Researcher: The surface this antibody Fv covers takes in a strand, parts of the helices and some nearby loops of its target, a Holliday junction resolvase from Lacticaseibacillus.

The target is: MTQYAQRAFTGEPLEGPIDFRLKIYRPIQKAGSKALKAKKVSGEILPTVKPDLDNVYKAVSDALTGIVYVDDNQVTDLLVIKRYSDNPRVEVEIKGLE

The starting design is: VH: QVQLVQSGAEVKKPGSSVKVSCKASGGSFLLSQFSWVRQAPGQGLEWMGWISRILDYENYAQKFQGRVIITADESSNTAYMELNSLKSEDTAVYYCAKSPLPIYVHGKDNDPGAGDIWGQGTMVTVSS VL: DIVLTQTPLSLPVSLGDQASISCRSSQSLLYDDGYTSLHWYLQKPGQSPKLLIYKASNRLSGVPDRFSGSGSGTDFTLKISRVEAEDLGVYFCSQDYNYTSYTFGAGTKLELK

The predicted pose of the binder on its target:
Amino acid sequence: MTQYAQRAFTGEPLEGPIDFRLKIYRPIQKAGSKALKAKKVSGEILPTVKPDLDNVYKAVSDALTGIVYVDDNQVTDLLVIKRYSDNPRVEVEIKGLE
Amino acid sequence: QVQLVQSGAEVKKPGSSVKVSCKASGGSFLLSQFSWVRQAPGQGLEWMGWISRILDYENYAQKFQGRVIITADESSNTAYMELNSLKSEDTAVYYCAKSPLPIYVHGKDNDPGAGDIWGQGTMVTVSS
Amino acid sequence: DIVLTQTPLSLPVSLGDQASISCRSSQSLLYDDGYTSLHWYLQKPGQSPKLLIYKASNRLSGVPDRFSGSGSGTDFTLKISRVEAEDLGVYFCSQDYNYTSYTFGAGTKLELK
Repeated sequence: MTQYAQRAFTGEPLEGPIDFRLKIYRPIQKAGSKALKAKKVSGEILPTVKPDLDNVYKAVSDALTGIVYVDDNQVTDLLVIKRYSDNPRVEVEIKGLE
Repeated sequence: QVQLVQSGAEVKKPGSSVKVSCKASGGSFLLSQFSWVRQAPGQGLEWMGWISRILDYENYAQKFQGRVIITADESSNTAYMELNSLKSEDTAVYYCAKSPLPIYVHGKDNDPGAGDIWGQGTMVTVSS
Repeated sequence: DIVLTQTPLSLPVSLGDQASISCRSSQSLLYDDGYTSLHWYLQKPGQSPKLLIYKASNRLSGVPDRFSGSGSGTDFTLKISRVEAEDLGVYFCSQDYNYTSYTFGAGTKLELK
């Protein structure tokens, strides 16, 4: 259970089916030209390096269980993407499908 | 309660190495970023590097590149910092700090900030 | 590296005074989405640093409202409206904008006259 989820979500956990969208923004490597780094920021170049999407999804979905939803088996629709960013972060969008 | 407990003080000779541990209790280890910061006596704070388990990424300050290795062991909830080729100028208190990674949840403005937790510090003295 | 320049380095005060501490960055710390990667810490004698203000102006839970942060881009200010004895120590600004190196200002020692 993460401090961010507890601080951000104060409502009752969702109990119905959910659409789970996970966007992973990983750091841009130190090496490379300004032009190469700009292509990574714009999304023209996509990361084919760690982290693995399934590992991040498992960690995040476990941490949100009991806070945003009751059980991760409620996830019926899942999108997981990975991008470079100069602001590394994990974005989760969860929406009830009822 | 979330706490970071660091290993005890060490006295080292020049040219040797030191490995400081930082054990986390409470909170999510996987969704945390761990940083190492040092403070020489009477001086300011200096970042050495950080590791993120969930992003599978570590990065080092240029000053320490090639001398520092930062690792994390999920099974023991422990982060480590190893500094090689010690010099007398490496005498300092070494801190670990844990901060949560930003996670944005739909319908909420999740502002993760730098709500971090610091260990108690580990004094490393390098003298001949 | 991003250099953070704090002024003053020493700030003698009487209890009850207003205190103001400046931090200037060698480059903008503002992301396109409005995130500002500047933070303020207090280190009391014999203790590890503690976060007070994150993202330039947001007080961490439990920090008294006499602390306020302001500024954007390159120029930032921490203010204490009425200094109390527990506020004495060294204040550091920090930035986490550059993913390859995080930096701190040199510190401002808030001390009694």

How do they meet?

Modeller: The structures are predictions, and every verdict on binding is computed from their interfaces rather than measured. Numbering is sequential along each chain; binder residues carry VH or VL, and the rest are the target's. In CDR-H3, VH P102, VH Y104 and VH H106 pair backbone to backbone with the strand at V90 and V92. CDR-H2 meets P27, K50, P51 and V56, CDR-H1 touches A59, and the light chain reaches the loops around K30 and D86.

Researcher: Judge the variant with VH Y57R and VH I103L: does binding drop?

Modeller: No, predicted binding holds steady. In CDR-H2, VH R57 keeps the tyrosine's contact with P27 but brings a positive charge near R26. In CDR-H3, VH L103 leaves Y4 for the hydrophobic L64 and V92 as the pose shifts. Gains and losses may cancel, and the start remains the working design.

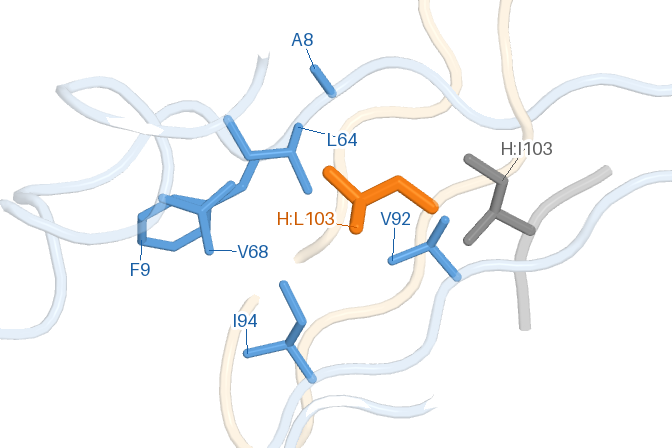
VH I103L, with the old binder laid onto the new pose, shows the old side chain in gray, the new in orange, and target residues including F9, L64 and V92 in blue. Only one of the repeated predictions is pictured each time, with dashes for its possible hydrogen bonds; the text counts only contacts that most of the models share.

Researcher: Does VH D56G with VH Y104W improve binding?

Modeller: No, it is predicted to be roughly neutral, so neither is kept. Glycine gives up the salt bridge to K50 and the contact with P51. Tryptophan lies against E93 instead of E91, and its backbone bonds move from V90 and V92 to V92 and I94. The pairing seems able to slide along the strand.

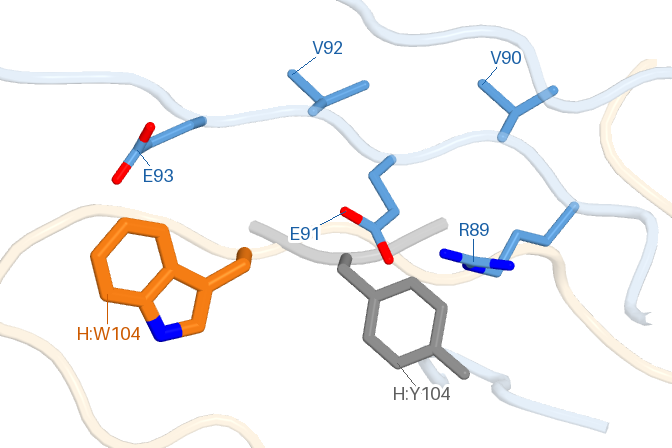
VH Y104W is shown with the target strand from R89 to E93.

Researcher: If we make VH I103L and VH K108H, do we lose affinity?

Modeller: No, predicted affinity is kept. The pose shifts, and leucine again trades Y4 for L64 and V92, while histidine loses the lysine's contact with A8. The exchange brings no net advantage, so the working design stands.

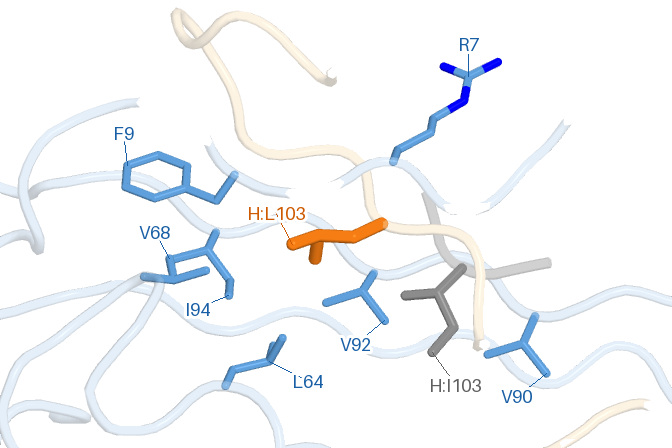
VH I103L is shown among target F9, L64, V68 and V92.

Researcher: Do VH P100S and VH L101V hurt binding?

Modeller: No, modelled binding is essentially unchanged. Serine rests against Y4 as proline does, suggesting that the rigid ring is dispensable here. Valine meets V90, whereas leucine only grazes Y4. Neither CDR-H3 edit goes forward.

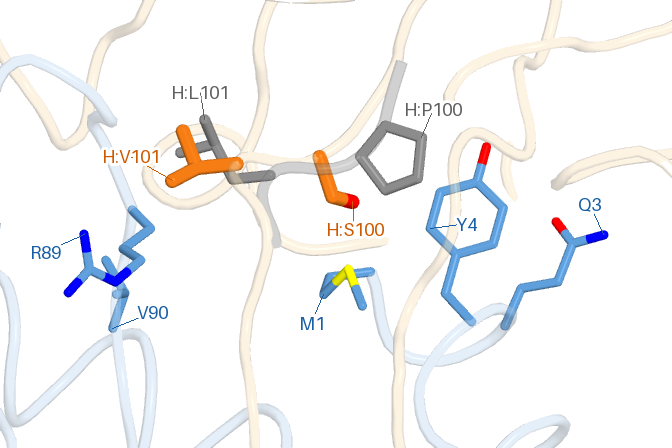
VH P100S and VH L101V appear with target M1, Y4, R89 and V90.

Researcher: Judge VH S28P with VH I54V: does binding drop?

Modeller: No, it is predicted to hold, though the pose shifts. In CDR-H1, proline swaps a faint touch on M1 and T2 for one on A63. The smaller VH V54 still reaches V56, which may be why losing a methyl group is tolerated. Both are set aside.

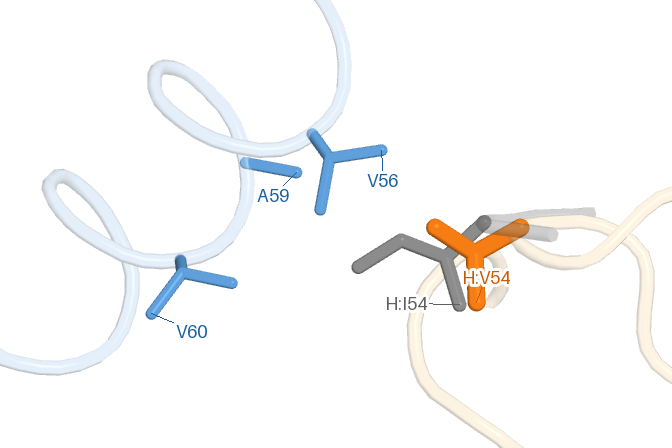
VH I54V is shown beside target V56, A59 and V60.

Researcher: Does VH V105P improve binding?

Modeller: No, it makes predicted binding worse and is dropped. Valine only brushes V68 and V92, but it sits between residues that pair with the target strand. Proline restricts the backbone and lacks an amide hydrogen, so it may distort that stretch. This is tentative, because the variant cannot be placed reliably on the target.

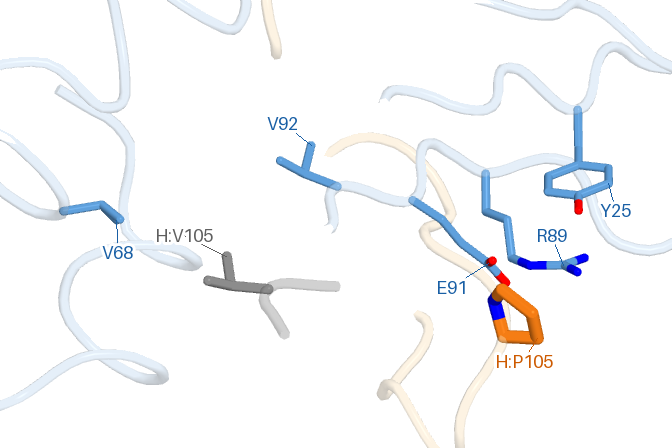
VH V105P, laid onto the earlier design's pose, appears with target V68, E91 and V92.

Researcher: If we make VH H106N and VL Y54D, do we lose affinity?

Modeller: No, computed affinity is retained in a shifted pose. Asparagine keeps histidine's backbone bond to V92 and adds a hydrogen bond to the backbone of I94. The VL framework position has no lasting contact with either side chain. The working design is unchanged.

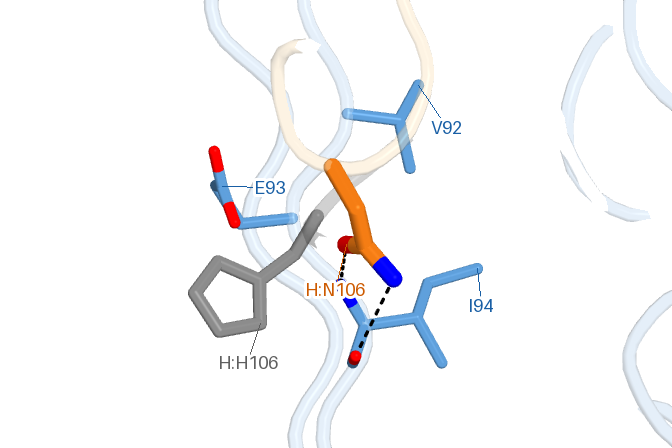
VH H106N is shown with target V92, E93 and I94.

Researcher: Does VH N110S hurt binding?

Modeller: No, predicted binding is much the same. Asparagine at this CDR-H3 position skims Y4, and the shorter serine has no regular partner, so there is probably little to lose. New contacts elsewhere, including a hydrogen bond from VH Q65 to K30, bring no clear gain, and the edit is left out.

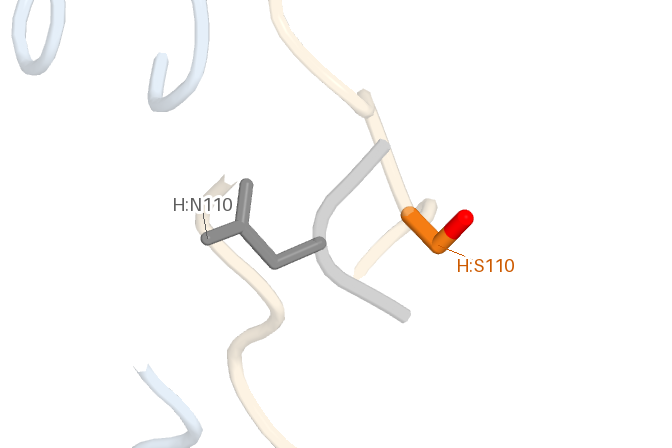
VH N110S is shown with the old binder laid onto the new pose and no target residue close enough to draw.

Researcher: Judge the VH S28Y variant: does binding drop?

Modeller: No, it stays level in the prediction. Serine hardly reaches M1 and T2, while tyrosine lies against M1, D62 and A63 and hydrogen bonds to the backbone of D62. The pose also moves. The contacts do not explain the lack of benefit, and serine stays.

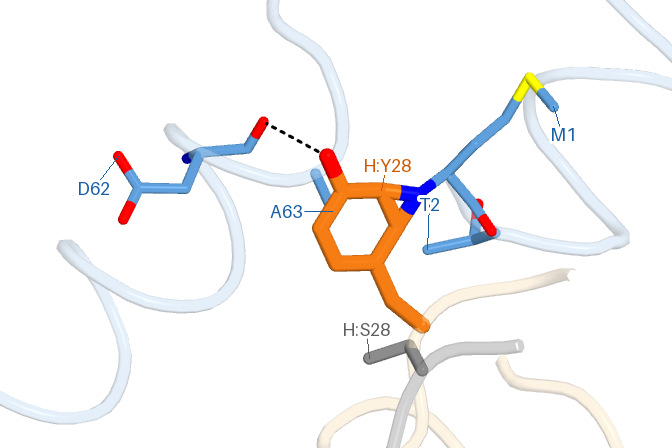
VH S28Y appears with target M1, T2, D62 and A63.

Researcher: Does VH I54L with VH N110I improve binding?

Modeller: Yes, predicted binding improves, and this becomes the working design. VH L54 keeps the contact with V56 using a differently branched side chain. VH I110 settles against A5, replacing asparagine's glancing touch on Y4. A nonpolar group plausibly suits that helix face, but the credit cannot be divided between the edits.

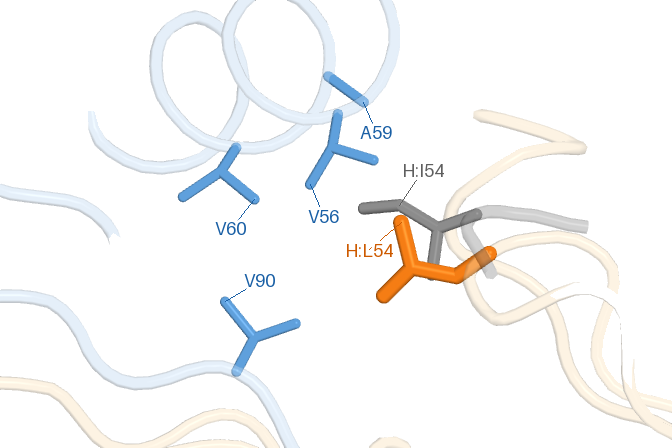
VH I54L is shown with target V56, A59, V60 and V90.

Researcher: If we make VL L60Y, do we lose affinity?

Modeller: Yes, predicted affinity falls, so leucine stays. It has no stable contact from this CDR-L2 position, whereas tyrosine leans on R7 and hydrogen bonds to it. However, the pose shifts and VH H106 loses E93, even as other contacts form. Reaching R7 may compromise the overall fit.

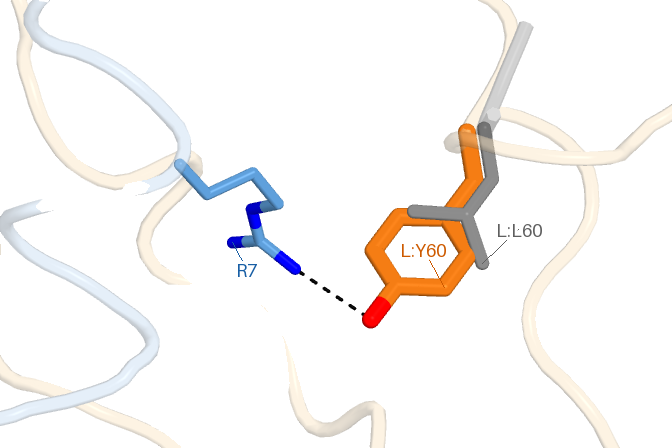
VL L60Y appears beside target R7, with the old binder laid onto the new pose.

Researcher: Do VH L55F and VL Y31K hurt binding?

Modeller: No, they are predicted to help, and both join the working design. VH L55 touches only P27, while phenylalanine spreads across Y25, R26, P27, P51 and P88 and makes a backbone hydrogen bond to R26. Aromatic rings often sit well against prolines. In CDR-L1, VL K31 hydrogen bonds to N87, where the tyrosine by now has no dependable contact.

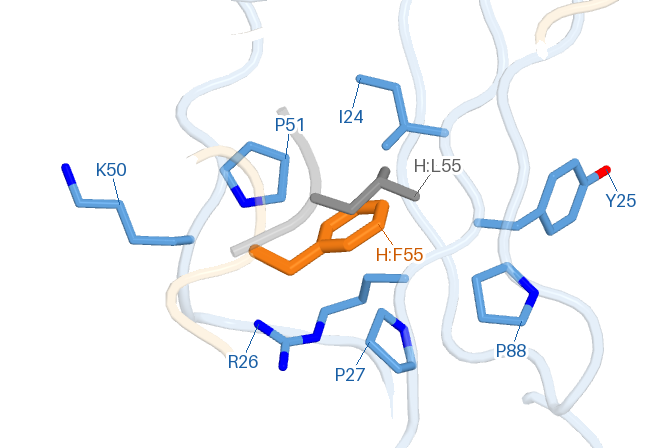
VH L55F is shown among target Y25, R26, P27, P51 and P88.

Researcher: Judge the reversal, VH F55L: does binding drop?

Modeller: Yes, predicted binding drops. Leucine retreats to P27 alone, VH L31 loses V60, and VH L54 loses P51. Since VL K31 is still present, this isolates a contribution from phenylalanine, which seems both to fill the patch and to seat its neighbours. It stays.

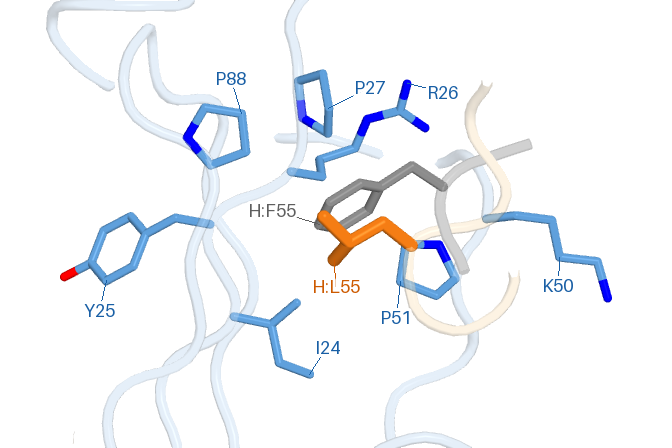
VH F55L is shown with target Y25, R26, P27 and P51.

Researcher: Does VH D111V improve binding?

Modeller: No, modelled binding worsens, and the edit is discarded. Aspartate makes no persistent target contact; valine gains Y4, but VH I103 comes away from V90. The aspartate may help shape CDR-H3, or simply suit an exposed position better.

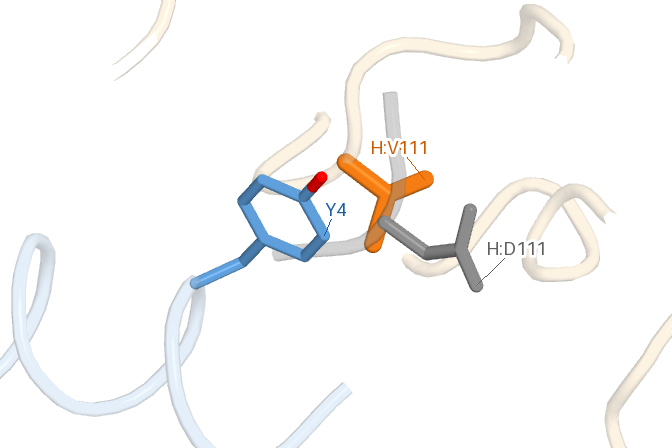
VH D111V appears beside target Y4.

Researcher: If we make VH H106N alone, do we lose affinity?

Modeller: No, we gain predicted affinity, and the edit is carried forward. Asparagine keeps the hydrogen bonds to V92 and I94 while shedding histidine's packing against E93 and I94, and VH F55 picks up I24. A compact amide may fit the strand more easily. The same edit is neutral alongside VL Y54D in the starting design, so its benefit appears to depend on context.

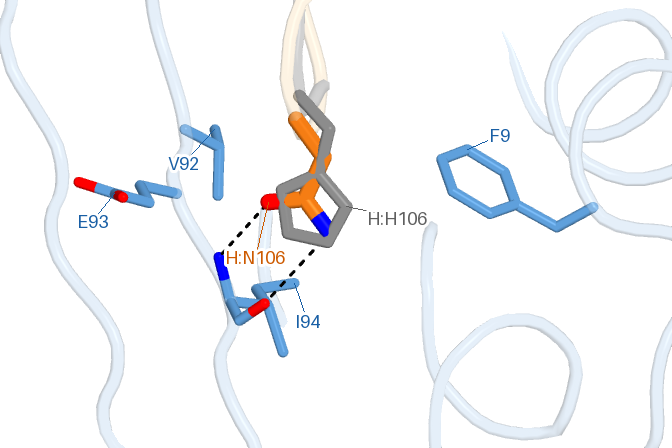
VH H106N is shown with target F9, V92, E93 and I94.

Researcher: Do VH Y104F and VL L60I hurt binding?

Modeller: No, computed binding is essentially unchanged. Phenylalanine loses E91 but keeps R89 and the backbone bonds to V90 and V92, so the hydroxyl looks unnecessary. VL L60 now rests on Y4, and isoleucine does likewise. Neither edit is adopted.

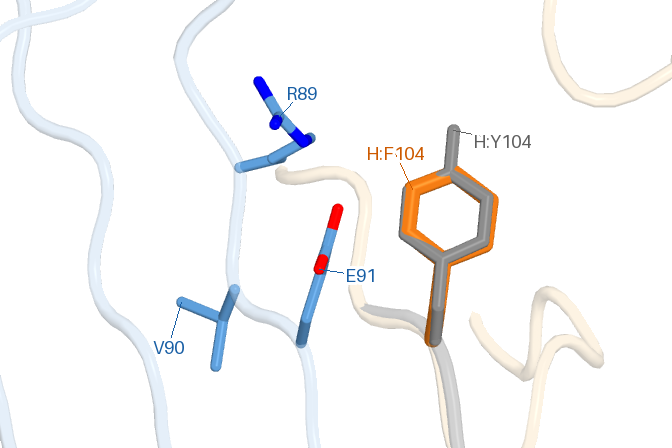
VH Y104F appears with target R89, V90 and E91.

Researcher: Judge VH I103L by itself: does binding drop?

Modeller: No, it is expected to hold steady. Both isomers contact M1 and V90, which suggests that hydrophobic bulk matters more here than branching. The working design keeps isoleucine.

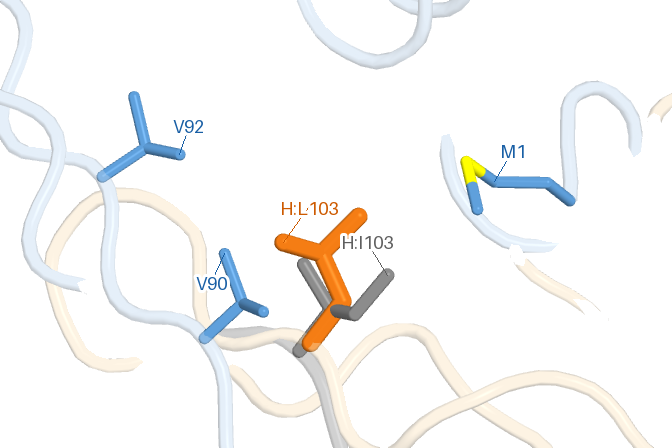
VH I103L is shown with target M1, V90 and V92.

Researcher: Does VH D109S improve binding?

Modeller: Yes, predicted binding improves, and the edit is kept. Aspartate has no consistent partner, and serine only grazes A8, which explains little. Elsewhere in CDR-H3, VH P100 gains Y4 and VH P102 gains R89, so a smaller, uncharged residue may let the loop settle closer.

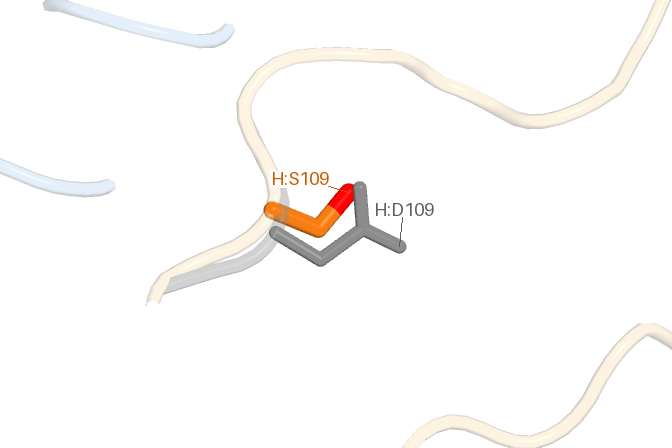
VH D109S is shown with no target residue near enough to draw.

Researcher: Which design is best overall?

Modeller: The one carrying VH I54L, VH L55F, VH H106N, VH D109S, VH N110I and VL Y31K. It is predicted to bind far better than the start, with a confidently modelled interface.

Its sequence is: VH: QVQLVQSGAEVKKPGSSVKVSCKASGGSFLLSQFSWVRQAPGQGLEWMGWISRLFDYENYAQKFQGRVIITADESSNTAYMELNSLKSEDTAVYYCAKSPLPIYVNGKSIDPGAGDIWGQGTMVTVSS VL: DIVLTQTPLSLPVSLGDQASISCRSSQSLLKDDGYTSLHWYLQKPGQSPKLLIYKASNRLSGVPDRFSGSGSGTDFTLKISRVEAEDLGVYFCSQDYNYTSYTFGAGTKLELK

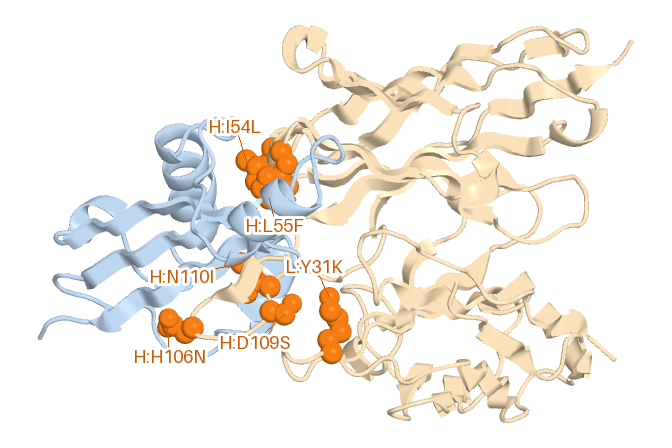
The final complex shows the target in pale blue, the binder in pale orange, and side chains that differ from the start as orange spheres.

Researcher: What does this target want from a binder?

Modeller: The predictions favor a CDR-H3 whose backbone pairs with V90 and V92. Along it, they accept isoleucine or leucine at VH 103 and an aromatic at VH 104, retain VH V105 against F9, L64 and V92, and prefer asparagine at VH 106 in the improved design. In CDR-H2, the clearest preference is phenylalanine at VH 55, against P27 and P51. Small, neutral serine is favored at VH 109. Leucine at VH 54 and isoleucine at VH 110, which ends up against M1, A5 and F9, are supported only as a pair, and VL K31 only alongside VH F55.

They disfavor proline at VH 105, a return to leucine at VH 55, valine in place of VH D111, and tyrosine at VL 60. Those last two each add a contact yet weaken predicted binding, so a new contact is best judged by what happens to the rest of the interface.